The surface that the binder covers is a mostly helical face of a DUF393 domain-containing protein from Cyanophyceae, with nonpolar side chains lying beside a few charged ones. All structures and binding effects described here are inferred by computation, not observed in experiments.

Target sequence: MSYIVIYDGNCNLCVTLVQVLESIDKGELFEYIPMQDLEKLNQFGITAQDCEMGMILIDGNALECRWQGSDAAEEIGRLLPVGVINSLT

Starting sequence of the 94-residue minibinder: DPVDEIEKILKEFEEVVGGDPPEAIEFLKSLLKIVKDDGEGSKRDMIVVILFMIILIAQFVKYVKKNGKFDEKVIEKLEKIKEKLKELVKKLEE

Predicted structure:
Amino acid sequence: MSYIVIYDGNCNLCVTLVQVLESIDKGELFEYIPMQDLEKLNQFGITAQDCEMGMILIDGNALECRWQGSDAAEEIGRLLPVGVINSLT
Amino acid sequence: DPVDEIEKILKEFEEVVGGDPPEAIEFLKSLLKIVKDDGEGSKRDMIVVILFMIILIAQFVKYVKKNGKFDEKVIEKLEKIKEKLKELVKKLEE
Repeated sequence: MSYIVIYDGNCNLCVTLVQVLESIDKGELFEYIPMQDLEKLNQFGITAQDCEMGMILIDGNALECRWQGSDAAEEIGRLLPVGVINSLT
Repeated sequence: DPVDEIEKILKEFEEVVGGDPPEAIEFLKSLLKIVKDDGEGSKRDMIVVILFMIILIAQFVKYVKKNGKFDEKVIEKLEKIKEKLKELVKKLEE
């Protein structure tokens, strides 16, 4: 089980961030769920109100373990494999 | 001005890492230019650029620690830059 990244699917730059992360991660660490997918959010016990703070990172093995905003970004950077930073282009 | 502060922090990051990796730094510069060219730059767009920067700094710290060839002072500077960025995000979210 991996981590879950919840993002605003209606925010163009947010989508760009997720697309960059997907190209780096190649689906190995993160599953990306737009906050507009309410059915999936309910499966993880996440409300639309939780998503008002922007990006949420959830540990797929411990769903109570969550990071938001800048904390989520920091943890994503720690989780990505070493050496992938050069593939952002 | 938050955009000016982000730009200043990006320049500080670029100086600490010696321009490496250049592709990621140029990408960040291009995103910041888009935010500036909109004239008003939405808070969300500024926050997203900062989140990109935080991700990259955390990745670079991990890279430096694994390779073991960099001075601990470089890691300390990167951690301080990351904390500045996290504080700026919290300010913008207010």

The binder's helix 3 lies along this face, flanked by helices 2 and 4. Every mutation is made in the binder, and each design is built on and compared with the running best, initially the starting sequence.

Problem: What do A58I and Q59D do together in helix 3?

Solution: Predicted affinity is about unchanged. Where alanine touches only target G77, isoleucine also reaches E74 and R78. Aspartate trades glutamine's hydrogen bonds to the target backbone at G77, L80 and P81 for bonds at G83 and V84. Neither mutation is kept.

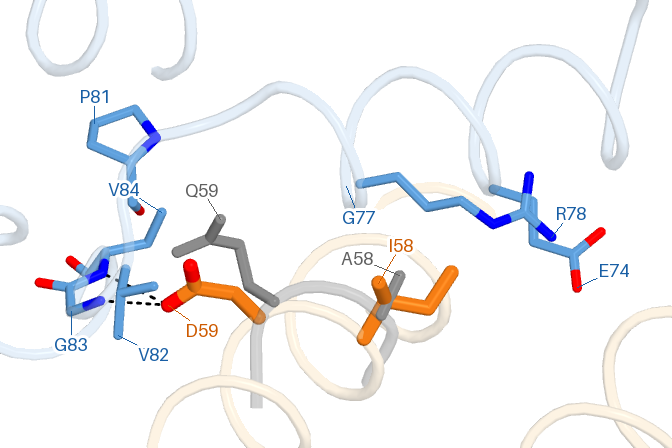
A58I and Q59D near target E74, G77, R78, G83 and V84, with old side chains gray, new ones orange and target residues blue. The close-ups each come from a single predicted structure, whose polar contacts are dashed; a bond that most other predictions lack is treated as absent in the text.

Problem: How does F27L, in helix 2, affect the complex?

Solution: Predicted stability holds level, and F27 stays. Leucine rests against target V20 as phenylalanine does, so this nonpolar contact does not seem to need a ring.

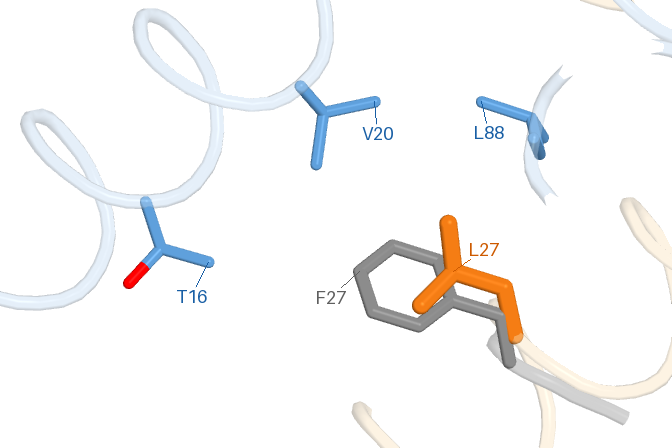
F27L beside target T16, V20 and L88.

Problem: What follows from Y63W in helix 3?

Solution: Predicted affinity hardly moves. Tryptophan meets target V82, just as tyrosine does, and its larger ring finds no new partner. Y63 remains.

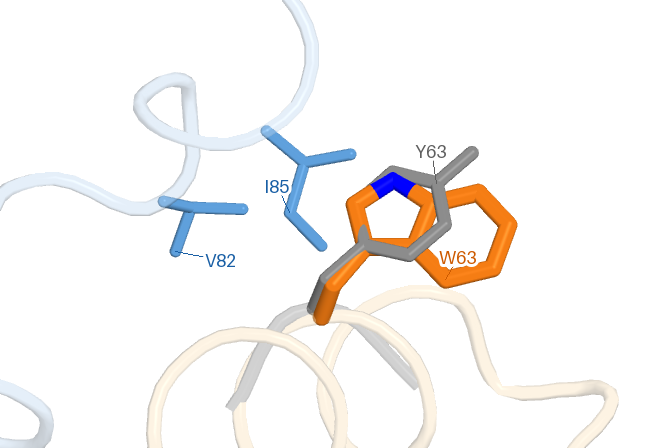
Y63W with target V82 and I85.

Problem: What does A58Q do in helix 3?

Solution: It is predicted neither to stabilize nor to destabilize the complex. Glutamine keeps the contact with target G77 and extends to R78, while binder Q59 loses touch with target L80. The extra reach brings no evident benefit, and alanine stays.

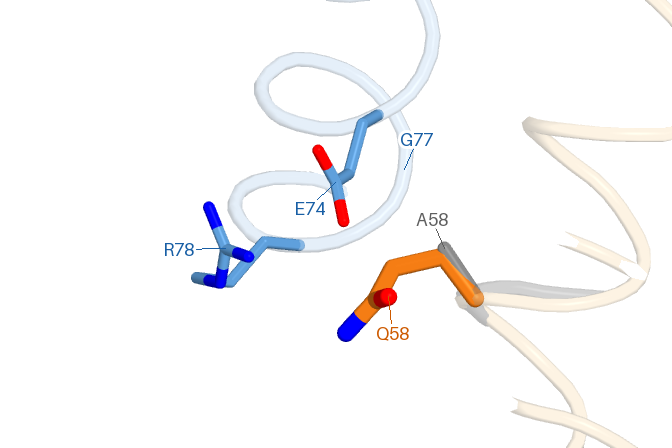
A58Q near target E74, G77 and R78.

Problem: How does the complex respond to I55M in helix 3?

Solution: Predicted affinity stays much the same. Methionine preserves isoleucine's contacts with target L21, A73 and I76 and adds L17, though binder Q59 loses its hydrogen bond to target G77. Either side chain seems to suit this hydrophobic patch, and I55 is retained.

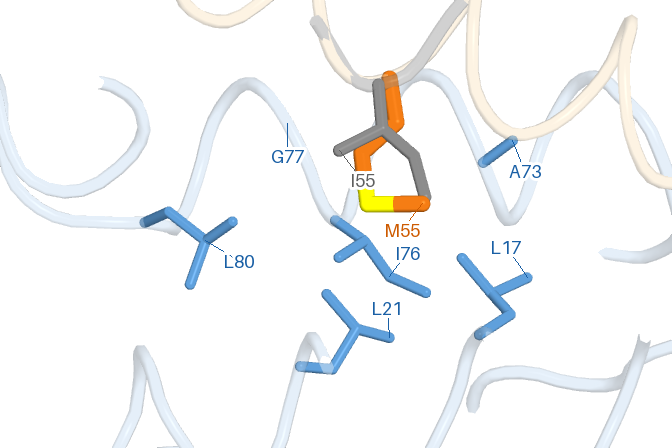
I55M among target L17, L21, A73 and I76.

Problem: What is the effect of Q59F in helix 3?

Solution: Predicted affinity increases. Phenylalanine gives up glutamine's hydrogen bonds to the target backbone, but still touches G77 and L80 and now also lies against V82, V84, I85 and L88. Covering these nonpolar side chains probably outweighs the lost bonds. Q59F enters the running best.

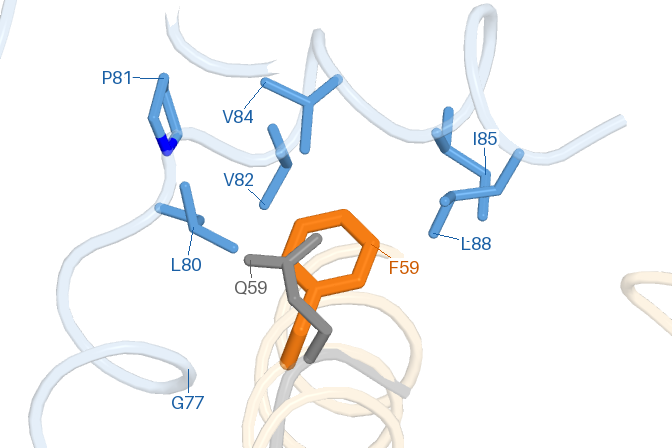
Q59F among target G77, L80, V82, V84, I85 and L88.

Problem: What happens with I55V in helix 3?

Solution: The mutation is predicted to destabilize the complex. Valine, one carbon smaller, still meets target A73 and I76 but falls short of L21. Isoleucine and methionine both reach that leucine, which suggests that length matters here. I55 stays.

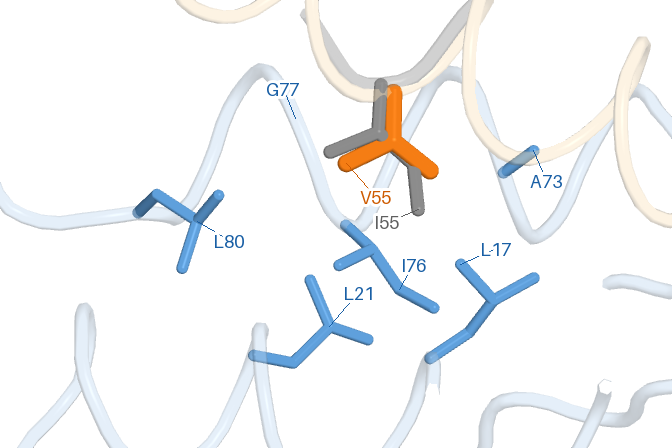
I55V with target L21, A73 and I76.

Problem: What does K66I do in helix 3?

Solution: Predicted affinity shows no real change. Lysine and isoleucine both touch target V82, so making this contact more hydrophobic appears to add little. K66 is kept.

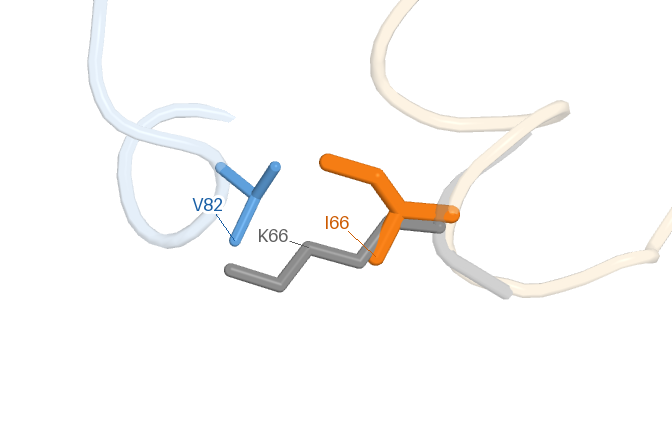
K66I next to target V82.

Problem: How do E23K in helix 2 and I54L in helix 3 act together?

Solution: The pair is predicted to stabilize the complex. Lysine keeps glutamate's contact with target T89 and adds L88, with which it also forms a backbone-to-backbone hydrogen bond. Nearby, binder P21 gains target I85 and binder P22 gains target T89. Leucine 54 holds on to target S70 but loses A73 and E74. A closer fit at the start of helix 2 may explain the gain, though neither mutation is tested alone. Both are carried forward.

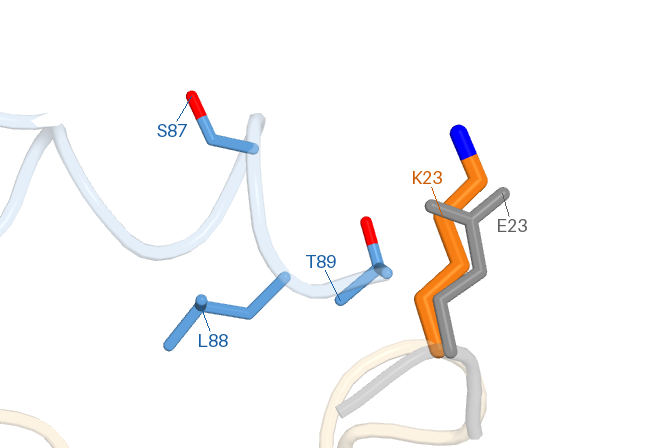
E23K beside target S87, L88 and T89.

Problem: What follows from L56K in helix 3?

Solution: Predicted affinity decreases sharply. Leucine only grazes target L88, whereas lysine forms a hydrogen bond to its backbone. However, binder K23 loses its own bond to that residue, and binder P21 parts from target I85 and L88. A charge in this nonpolar region plausibly unsettles the neighbouring contacts. L56 stays.

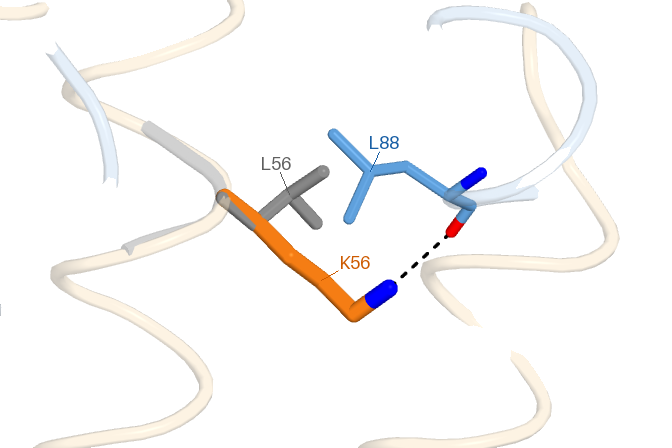
L56K next to target L88.

Problem: What is the effect of L54F in helix 3?

Solution: The complex is predicted to be less stable. Phenylalanine touches target A73 and E74 as well as leucine's partner S70, while binder K86 loses its packing against target E74 but keeps the salt bridge. Isoleucine reaches the same target residues in the starting design, so the ring's bulk may be the difficulty. L54 remains.

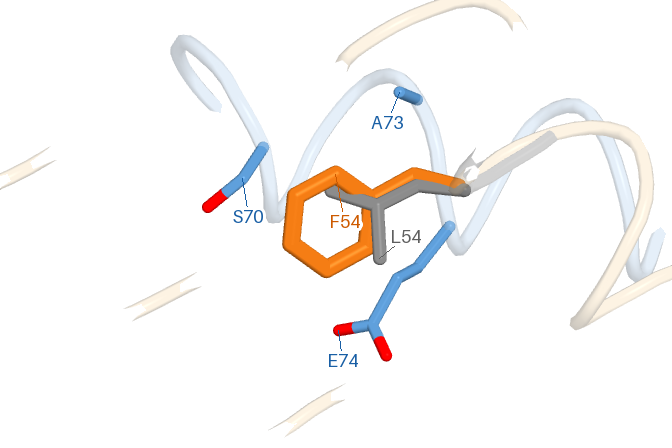
L54F against target S70, A73 and E74.

Problem: How does L51Y, in helix 3, affect the complex?

Solution: Predicted affinity increases. Tyrosine keeps leucine's contacts with target S70 and A73 and extends to the target's loop residues M55 and G69. Binder L54 also picks up target A73 and E74. The flat ring probably covers surface that leucine leaves open, helped by glycine's lack of a side chain. L51Y joins the running best.

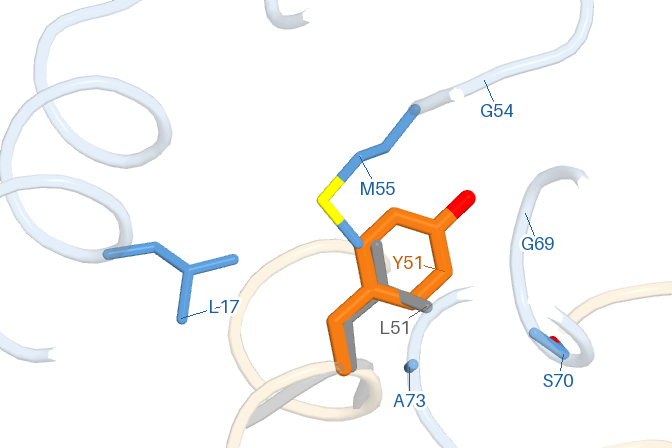
L51Y with target M55, G69, S70 and A73.

Problem: What do D20Y, in the loop before helix 2, and L54I in helix 3 do together?

Solution: They leave predicted affinity essentially where it is. Aspartate just brushes target T89, while tyrosine lies against both I85 and T89. Isoleucine 54 matches leucine's contacts with target S70, A73 and E74. The added contacts yield no net benefit, and neither mutation is adopted.

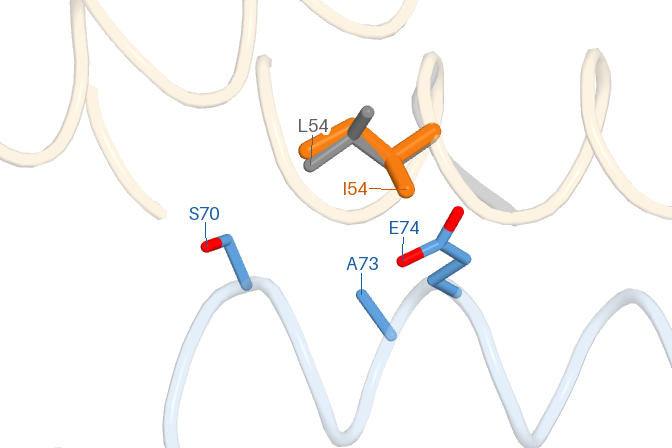
L54I beside target S70, A73 and E74.

Problem: What happens with R44K and A58Q, both in helix 3?

Solution: Predicted stability is much as before. Lysine preserves arginine's salt bridge to target D8 and its contact with C11, so either positive side chain seems to serve. Glutamine 58 again adds target R78, without evident gain. The running best keeps R44 and A58.

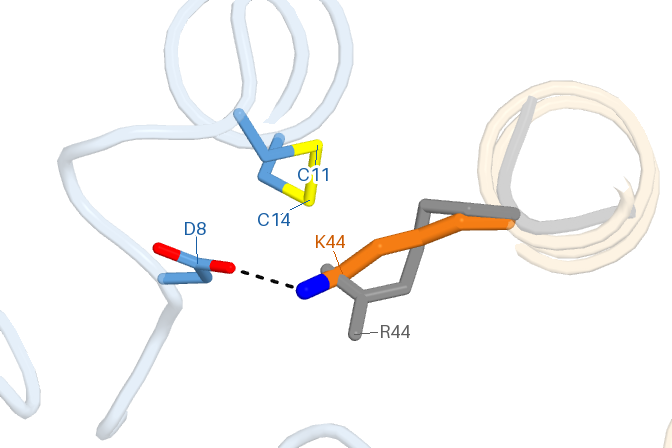
R44K near target D8, C11 and C14.

Problem: What does K86R do in helix 4?

Solution: There is no clear shift in predicted affinity. Arginine keeps lysine's contact with target S70 and salt bridge to E74, and adds a bridge to D71. Competition from water may limit the value of this extra pairing. K86 stays.

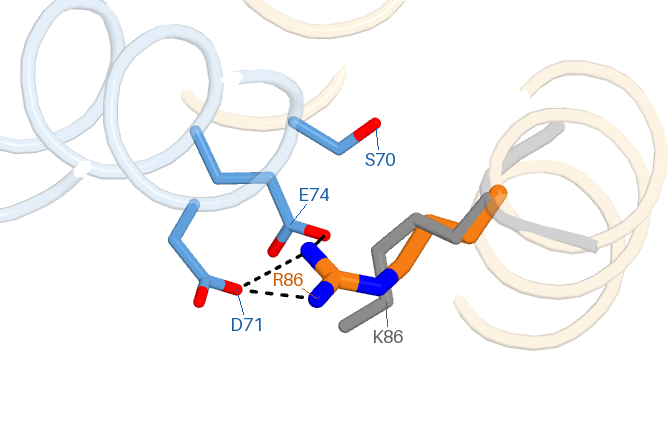
K86R with target S70, D71 and E74.

Problem: How does the complex respond to Y51R and L56F in helix 3?

Solution: Predicted affinity decreases. Arginine forms a hydrogen bond to the backbone of target M53 and still touches G69 and A73, but loses tyrosine's contacts with M55 and S70. Phenylalanine 56 sits more fully against target L88 than leucine does, and binder V48 loses target L17. Losing the tyrosine ring is a plausible cause, but the two effects cannot be separated. Both mutations are dropped.

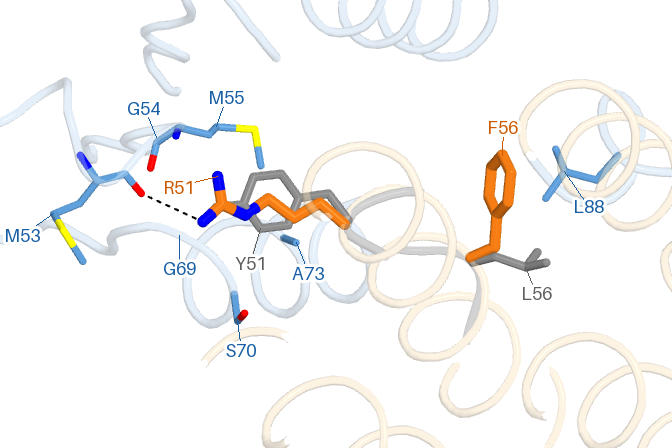
Y51R and L56F with target M53, M55, G69, S70, A73 and L88.

Problem: What follows from L31M in helix 2?

Solution: It is predicted to destabilize the complex, and L31 stays. Methionine makes fuller contact with target L13, which leucine only skims, while binder K86 loses touch with target S70. These small changes do not readily explain the result.

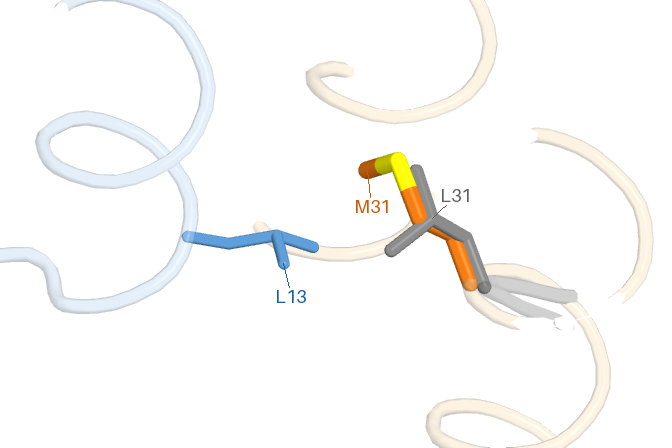
L31M next to target L13.

The best design overall carries E23K, L51Y, I54L and Q59F, and its predicted affinity is far higher than that of the start, with a confidently modelled interface.

Final sequence: DPVDEIEKILKEFEEVVGGDPPKAIEFLKSLLKIVKDDGEGSKRDMIVVIYFMLILIAFFVKYVKKNGKFDEKVIEKLEKIKEKLKELVKKLEE

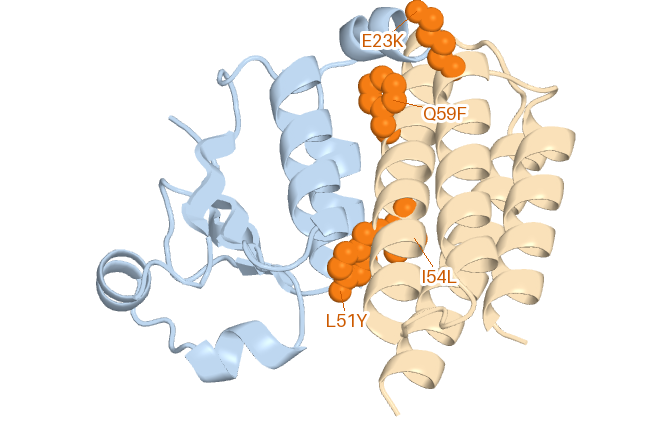
The final complex, with the target pale blue, the binder pale orange and side chains that differ from the start as orange spheres.

The predictions favor a hydrophobic face on binder helix 3. Mutated singly, position 59 gains from a phenylalanine against the target's nonpolar stretch from L80 to L88, and position 51 from a tyrosine reaching target M55 and G69. Position 55 wants a nonpolar side chain long enough to meet target L21, and position 54 suits leucine, or probably isoleucine. Binder V48 and F52, never varied, extend this face over target L13, L17 and V20.

At the edges, the favored design holds the start of helix 2 against target L88 and T89, although K23 is supported only in combination with L54. Lysine or arginine serves at binder positions 44 and 86, opposite target D8 and E74 respectively.

The predictions argue most strongly against lysine at binder position 56, and also against valine at 55, phenylalanine at 54, methionine at 31 and the pairing of R51 with F56. The substitutions tried at 27, 58, 63 and 66 bring no predicted benefit. An added contact or hydrogen bond is not enough in itself, and the clearest predicted gains from single mutations come where an aromatic ring covers more of the target's uncharged surface.